Target, a phage gp6-like head-tail connector protein from Aneurinibacillus: MVRLVIPPLAEPLSLEEAKMHLRVEYDDEDAMIQSLIRAAREYCENFQRRAYVSQVWELYLDTFPAQIELPRPPLLSVEAITYRDAKGEQHTLSPDAYIIDAATEPGRVFITSAPKIALFPASPVTIRFVAGYEPVITDGNTDYAAGVPDAVKQAMRLLIGHWYENREAVTIGQMPTAVPFSVEALLWQDRVF

Starting binder, a nanobody: EVQLVESGGGLVQAGGSLRLFCAASGFAIGNGPTAWLRQAPGKRREWVALIRISGGTKYADSVKDRFTISRDNAKNTVSLQMNSLKPEDTAIYFCARRMGAADVLWGQGTQVTVSS

Computed backbone of the complex, before any changes:
Amino acid sequence: MVRLVIPPLAEPLSLEEAKMHLRVEYDDEDAMIQSLIRAAREYCENFQRRAYVSQVWELYLDTFPAQIELPRPPLLSVEAITYRDAKGEQHTLSPDAYIIDAATEPGRVFITSAPKIALFPASPVTIRFVAGYEPVITDGNTDYAAGVPDAVKQAMRLLIGHWYENREAVTIGQMPTAVPFSVEALLWQDRVF
Amino acid sequence: EVQLVESGGGLVQAGGSLRLFCAASGFAIGNGPTAWLRQAPGKRREWVALIRISGGTKYADSVKDRFTISRDNAKNTVSLQMNSLKPEDTAIYFCARRMGAADVLWGQGTQVTVSS
Repeated sequence: MVRLVIPPLAEPLSLEEAKMHLRVEYDDEDAMIQSLIRAAREYCENFQRRAYVSQVWELYLDTFPAQIELPRPPLLSVEAITYRDAKGEQHTLSPDAYIIDAATEPGRVFITSAPKIALFPASPVTIRFVAGYEPVITDGNTDYAAGVPDAVKQAMRLLIGHWYENREAVTIGQMPTAVPFSVEALLWQDRVF
Repeated sequence: EVQLVESGGGLVQAGGSLRLFCAASGFAIGNGPTAWLRQAPGKRREWVALIRISGGTKYADSVKDRFTISRDNAKNTVSLQMNSLKPEDTAIYFCARRMGAADVLWGQGTQVTVSS
């Protein structure tokens, strides 16, 4: 079981970029357009089974398996592996007790020295990791979207345009069921199965 | 308590070489990415090199083919080998590590001065 703990702080497309694509020059629809940006990002992330802008996930396990695959590539970092003992007390697994292999996707964790204690009965093992494409850090600024592939950004533009043209259906809670074929074509190359 | 400490800076003549080190305390340096940045006098801090959790590397165009970033998980360090140094490489060099989604852990920096 996997849970998003800290959502991305930015979107792959800015409001300005989306408005430029839509050829919208005024601010009256900003809240609605921001909702379309978020929906497009979530759609694309779910389609590819990836994370775009860096975000924090937790994976919950019942045991320490020998090998663990981390979903939502690309893997940016493994923050901690923690576990609860039979009394419910939390412990942090030493980094010496596992090896990370991120040479391919998905990233994997190999447990080399599991604790020899009784574990809490329900989901005692937690892996906290950061997923997403590498942001660019400069003096005083971070470009969170810098590493997001252009194909993703273009797919988001097409989705936002499609939904914007059909915005009456979106406003009354009817989402278009068909996605333009060009969107899926752009996303297919980096889809994780 | 987590910390990054740079070392290995100094004065070197143009054309020379220098190796910088970034040592991590309180966390495993190989469990995430590490970057080198530099700040020349009167200029903004600029990105120099990156080593990803995968071991993949990336370099700024200005240092490509002259600098090599590497990681030693057993010593819990990242290093920057700087060859064919130019006066333009004179700067304070910082290592940095992303902590979580947004936070960045910085070292204190080490001075590199390249004389002509």

The site spans target strand residues Gln55, Val56, Leu76 to Glu79, Tyr98, Ile100 and Val130, helical Pro95, and loop residues including Leu9, Ser54, Leu75, Ala102 and much of the stretch from Glu134 to Tyr144. Numbering runs sequentially along each chain rather than following an antibody scheme.

All structures and effects here are computed predictions, unverified by experiment. Every edit is made in the nanobody and judged against the parent, the best design so far.

## Trial 1

Problem: What does Arg98Gly + Ala101Pro do in CDR3?

Solution: It is predicted to be damaging. Arg98 lies against target Pro135, and Ala101 makes a backbone hydrogen bond to target Ser54. Glycine has no side chain to pack, and proline stiffens the loop and lacks an amide hydrogen, so either could unsettle CDR3. The nanobody docks differently, with Gly98's backbone bonding to target Tyr144 and Pro101 holding no lasting contact.

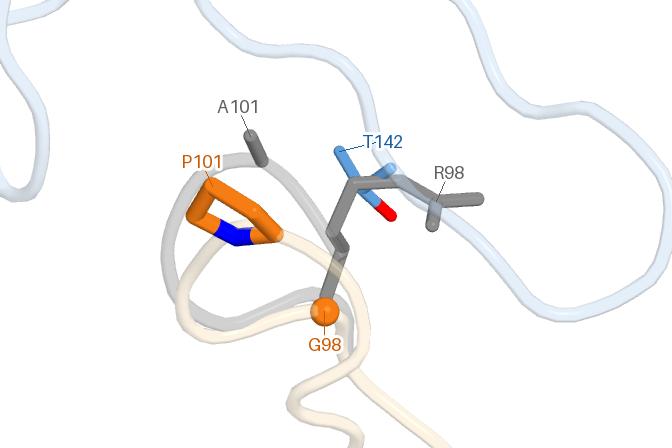
Arg98Gly + Ala101Pro near target Thr142, with the old binder laid onto the new pose; in close-ups old side chains are gray, new ones orange and target residues blue. Each close-up shows one of several predicted models, with close polar atoms joined by dashes; the text counts only contacts that most of the models share.

## Trial 2

Problem: How does Gly32Lys + Val104Ile fare?

Solution: The pair is predicted to be severely damaging. In the parent, CDR1's Gly32 grazes target Leu76 and Ser77, while CDR3's Val104 rests on target Ile137. The variant has no reliable placement. A long, charged lysine may not fit where glycine sits, though the larger isoleucine could contribute.

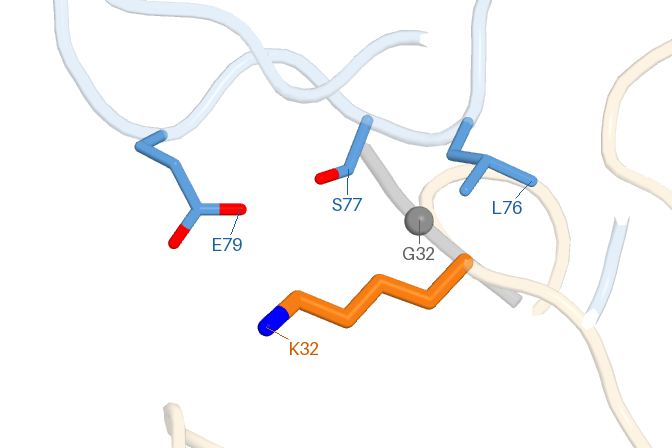
Gly32Lys with target Leu76, Ser77 and Glu79.

## Trial 3

Problem: What follows from Leu50Gly + Arg52Asp in CDR2?

Solution: The change is predicted to be advantageous, and this design becomes the parent. Gly50 gives up leucine's packing against target Glu134. Arg52 has no stable partner, and Asp52 only brushes that glutamate, which shares its charge. These contacts do not explain the gain.

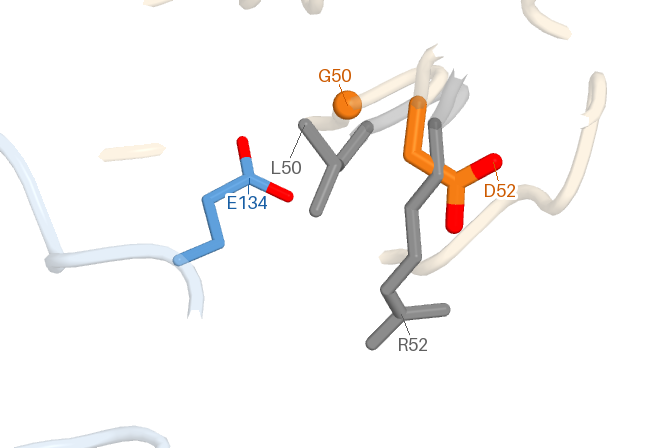
Leu50Gly + Arg52Asp with target Glu134.

## Trial 4

Problem: What happens to CDR1 with Asn31Ile + Pro33Glu?

Solution: A heavily damaging effect is predicted. Asn31 pairs backbone to backbone with target Val78, hydrogen-bonds to target Tyr98 and leans on target Ile100. Pro33 meets target Leu76 and Glu134. Isoleucine lacks asparagine's polar amide, and glutamate would bring negative charge toward Glu134. Either may be why no convincing pose emerges.

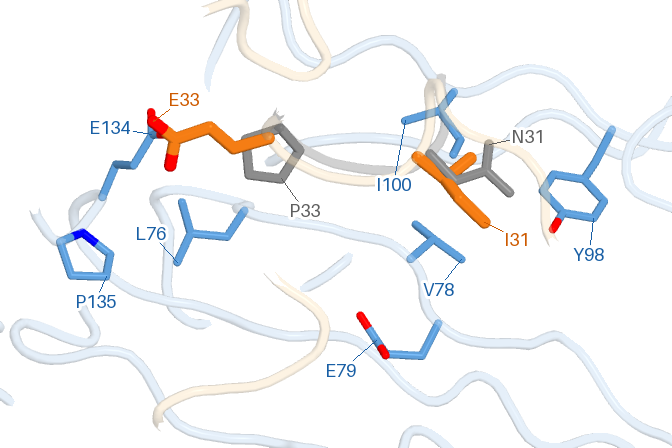
Asn31Ile + Pro33Glu laid onto the earlier pose, with target Leu76, Val78, Tyr98, Ile100 and Glu134.

## Trial 5

Problem: Where does Asn31His + Gly100Ser, in CDR1 and CDR3, lead?

Solution: It is predicted to be strongly damaging. His31 keeps the backbone pairing with target Val78 and packs against target Tyr98 and Ile100, but the hydrogen bond to the tyrosine is gone. Ser100 loses glycine's backbone bond to target Glu79. Elsewhere, binder Ala28 leaves target Pro95, Ile53 leaves target Ser77, and Ala101 loses its bond to target Ser54. Both positions may depend on precise geometry.

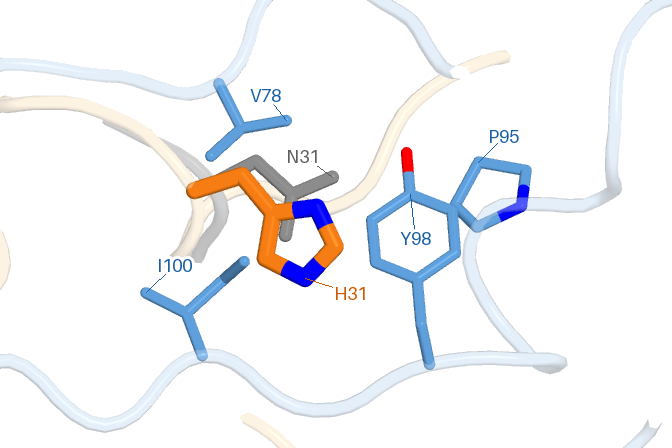
Asn31His with target Val78, Pro95, Tyr98 and Ile100.

## Trial 6

Problem: What is the effect of Pro33Ser + Ile53Trp?

Solution: The prediction is very damaging. CDR2's Ile53 nestles against target Leu75, Leu76, Ser77 and Ile100, a mostly hydrophobic patch. Tryptophan may be too bulky there, while serine gives up Pro33's rigidity and the ring that meets target Leu76 and Glu134. The model cannot place the variant with confidence.

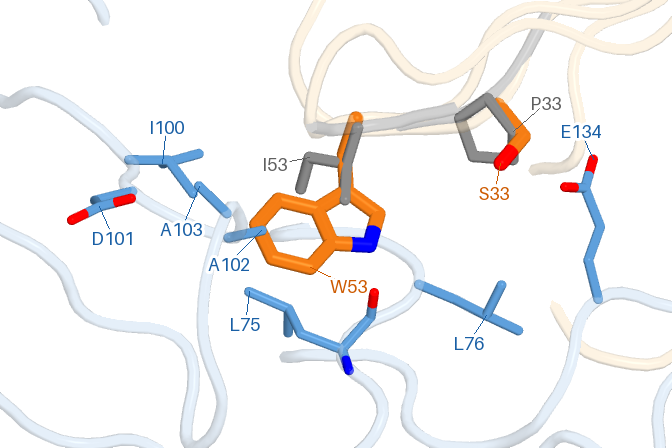
Pro33Ser + Ile53Trp laid onto the earlier pose, with target Leu75, Leu76, Ile100 and Glu134.

## Trial 7

Problem: How does CDR2 respond to Ile53Val + Ser54Arg?

Solution: This pair is predicted to be highly damaging. Valine, one carbon smaller, keeps target Leu76 but loses target Leu75, Ser77 and Ile100. Arg54 touches target Ala102 just as serine does, and binder Asn31 loses its bond to target Tyr98. An underfilled patch is a plausible cause, although the arginine cannot be excluded.

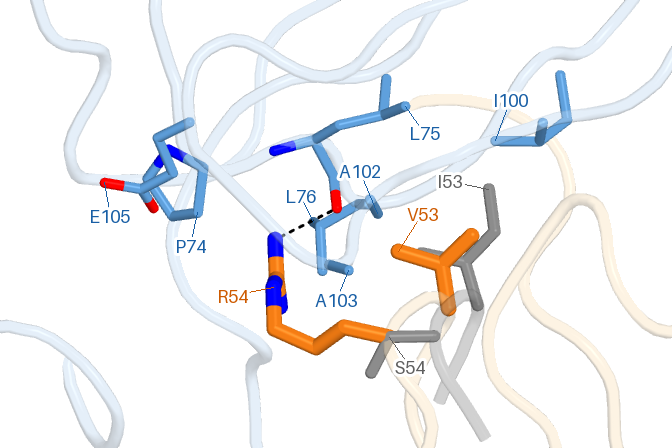
Ile53Val + Ser54Arg with target Leu75, Leu76, Ile100 and Ala102.

## Trial 8

Problem: What comes of Asn31Arg + Val104Tyr?

Solution: The result is predicted to be severely damaging. No dependable pose remains. Arginine is probably too long to reproduce Asn31's bond to target Tyr98, and tyrosine puts a large ring where the compact Val104 meets target Ile137.

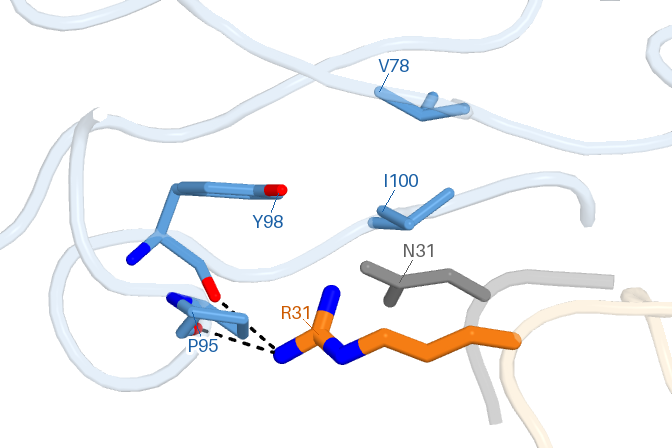
Asn31Arg with target Val78, Pro95, Tyr98 and Ile100.

## Trial 9

Problem: How does CDR3 respond to Arg98Leu + Ala102Val?

Solution: The pair is predicted to be advantageous and is carried forward in the new parent. Leu98 retains arginine's contact with target Pro135 and adds target Leu76. Val102 keeps alanine's contact with target Leu9 and gains both packing and a backbone hydrogen bond with target Tyr144. Framework Arg45 also forms a salt bridge with target Asp139, and Ala101 settles against target Ser54. Moderately sized nonpolar side chains seem to suit these hydrophobic neighbors, though neither edit is tested alone.

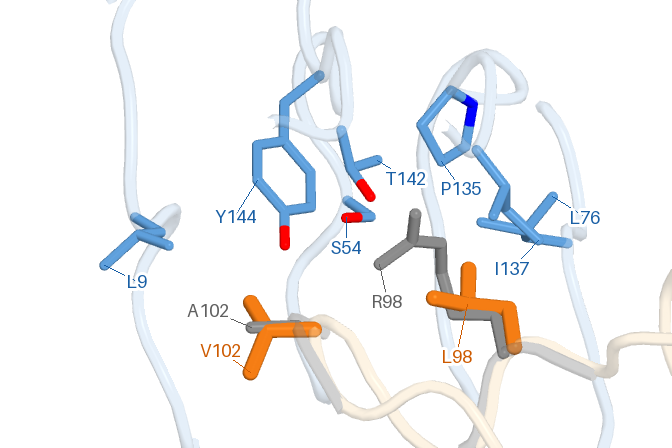
Arg98Leu + Ala102Val with target Leu9, Leu76, Pro135 and Tyr144.

## Trial 10

Problem: What if Gly50Leu + Val102Ala restores two starting residues?

Solution: The reversal is predicted to be damaging. The nanobody adopts another pose, in which Leu50 meets target Pro7 and Ala102 meets target Val130 instead of Leu9 and Tyr144. Valine may help hold CDR3 in place, but the returning leucine could also drive the move.

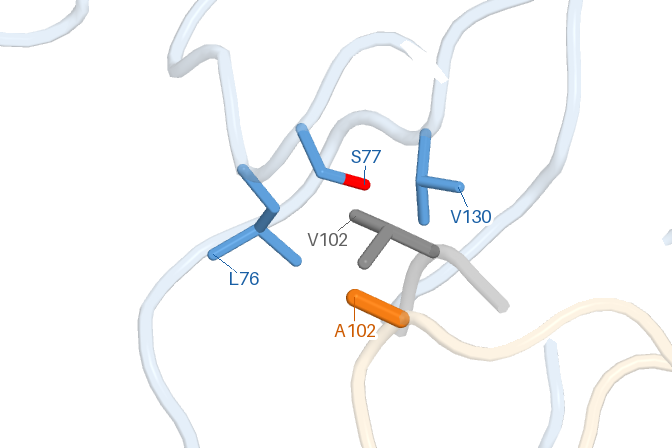
Val102Ala with target Leu76, Ser77 and Val130, the old binder laid onto the new pose.

## Trial 11

Problem: What does Pro33Leu + Val102Ile do?

Solution: A damaging effect is predicted. Ile102 preserves valine's contacts with target Leu9 and Tyr144, whereas Leu33 trades target Leu76 for Glu134 and Pro135. Binder Leu37 gains target Thr138, and binder Lys58 forms a salt bridge with Glu134. However, Asn31 loses its bond to target Tyr98, and Leu98 parts from target Leu76. Those losses apparently outweigh the gains, perhaps because proline helps shape CDR1.

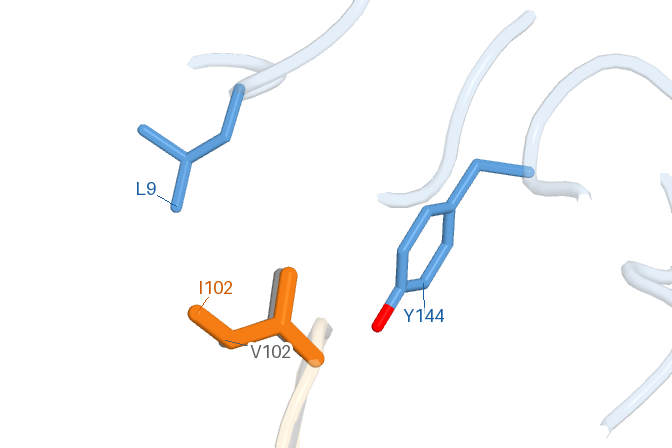
Val102Ile with target Leu9 and Tyr144.

## Trial 12

Problem: What follows from Ala28Phe + Gly100Tyr, in CDR1 and CDR3?

Solution: The combination is predicted to be damaging. Phe28 rests on target Pro95, as alanine does. Tyr100 forfeits the backbone bond to target Glu79 and merely skims that area. Asn31 gains contact with target Val78, but CDR3 loosens: Leu98 leaves target Leu76, Ala101 loses its bond to target Ser54, and Val102 stops packing on target Tyr144. The loop may need glycine's small size or flexibility.

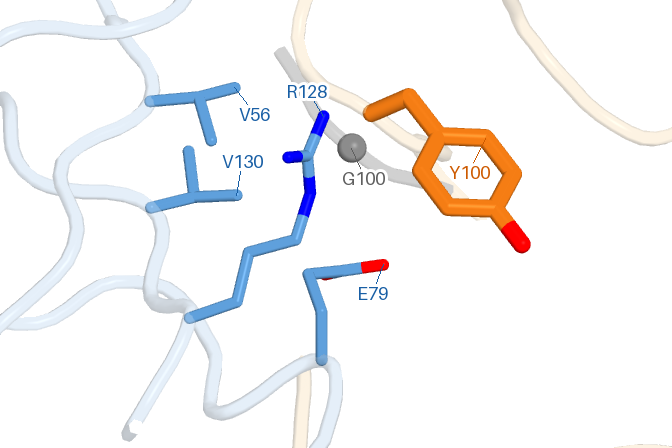
Gly100Tyr with target Val56, Glu79, Arg128 and Val130.

## Trial 13

Problem: How does Ala28Leu + Gly100Gln fare at the same positions?

Solution: It is predicted to be strongly damaging. Neither new residue holds a lasting contact, so the links to target Pro95 and Glu79 vanish. The pose shifts, separating Asn31 from target Ile100 and Leu98 from target Leu76, and breaking Val102's bond to target Tyr144. Serine, tyrosine and glutamine at binder position 100 all lose the Glu79 bond, suggesting that a side chain there gets in the way.

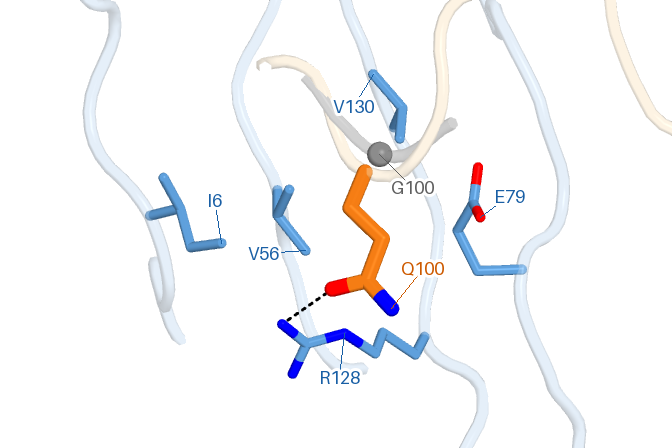
Gly100Gln with target Ile6, Val56, Glu79, Arg128 and Val130.

## Trial 14

Problem: What is the effect of Asn31Met + Ile53Asp?

Solution: The outcome is predicted to be damaging. Methionine lacks the amide that suits target Tyr98, and aspartate would put charge against target Leu75, Leu76 and Ile100. Perhaps for these reasons the nanobody docks differently, leaving both new residues only grazing the target loop around Tyr144.

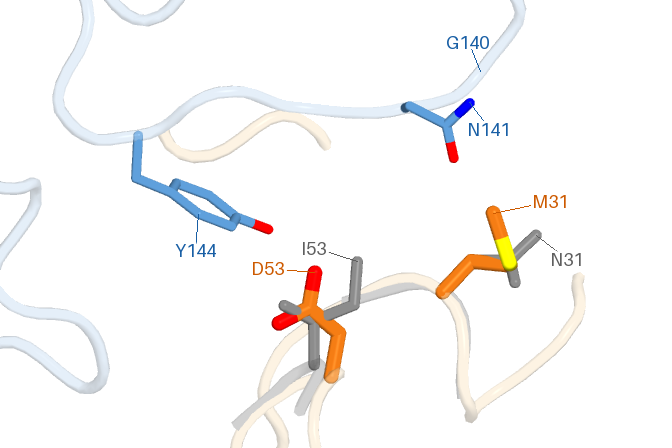
Asn31Met + Ile53Asp with target Gly140, Asn141 and Tyr144, the old binder laid onto the new pose.

## Trial 15

Problem: Where does Asp52Phe + Leu98Glu lead?

Solution: A heavily damaging effect is predicted, with no trustworthy pose. Phenylalanine removes the like-charge pairing of Asp52 with target Glu134 but adds bulk. Glutamate places negative charge where Leu98 packs against nonpolar target Leu76 and Pro135, a plausible cost.

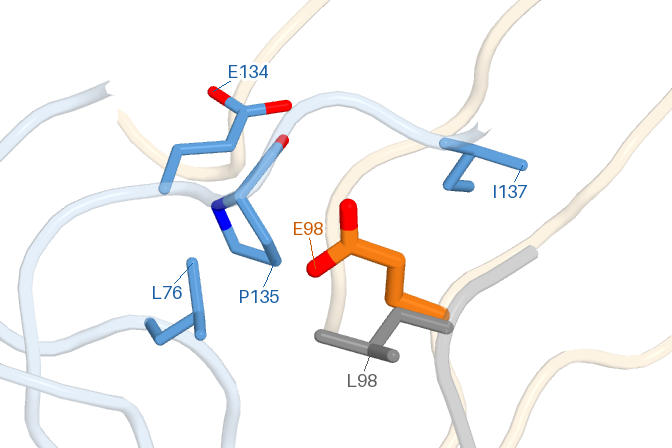
Leu98Glu laid onto the earlier pose, with target Leu76, Glu134, Pro135 and Ile137.

## Trial 16

Problem: What comes of Asn31Ser + Pro33Asn?

Solution: The pair is predicted to be severely damaging, and the binding mode becomes uncertain. Serine is polar but may be too short to replace Asn31 at target Tyr98. Asparagine removes the proline ring that rests on target Leu76.

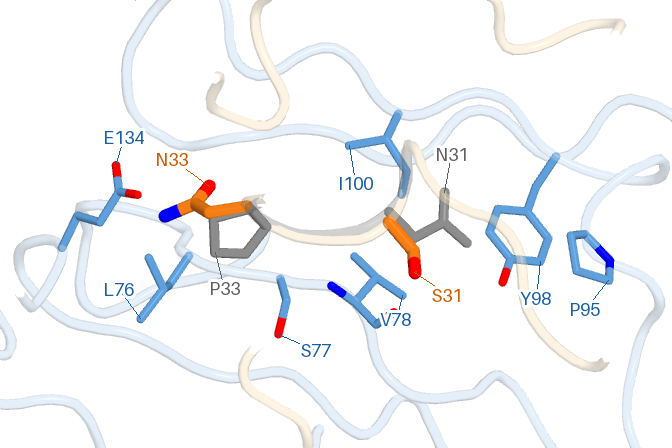
Asn31Ser + Pro33Asn laid onto the earlier pose, with target Leu76, Val78, Tyr98 and Ile100.

## What the target wants

The best design comes from trial 9 and carries Leu50Gly + Arg52Asp + Arg98Leu + Ala102Val. It is predicted to be far better than the start, with a confidently modelled interface.

Final sequence: EVQLVESGGGLVQAGGSLRLFCAASGFAIGNGPTAWLRQAPGKRREWVAGIDISGGTKYADSVKDRFTISRDNAKNTVSLQMNSLKPEDTAIYFCARLMGAVDVLWGQGTQVTVSS

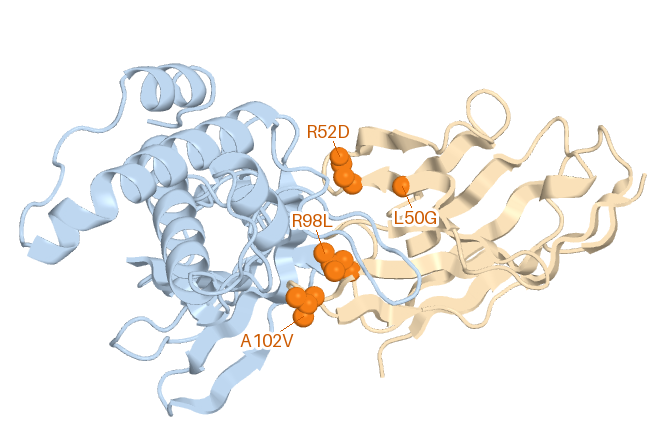
The whole final complex, with the target pale blue, the binder pale orange and side chains that differ from the start as orange spheres.

The predictions favor well-fitted hydrophobic contacts around target Leu76, supplied by binder Pro33, Ile53 and Leu98. They also favor binder Val102 against target Leu9 and Tyr144, and Val104 with framework Leu37 and Trp106 on target Ile137.

The preferred polar anchors are binder Asn31, bonded to target Val78 and Tyr98, and the CDR3 backbone from Gly100 to Val102, bonded to target Glu79, Ser54 and Tyr144. Framework Arg45 adds a salt bridge to target Asp139. Binder Gly50 and Asp52 are favored together, for reasons that remain unclear.

Since every edit comes paired, preferences at single positions are inferences. With that caution, the predictions argue against replacing binder Asn31, Pro33 or Gly100, resizing Ile53, adding bulk at positions 32 or 104, and placing acidic side chains at positions 53 or 98.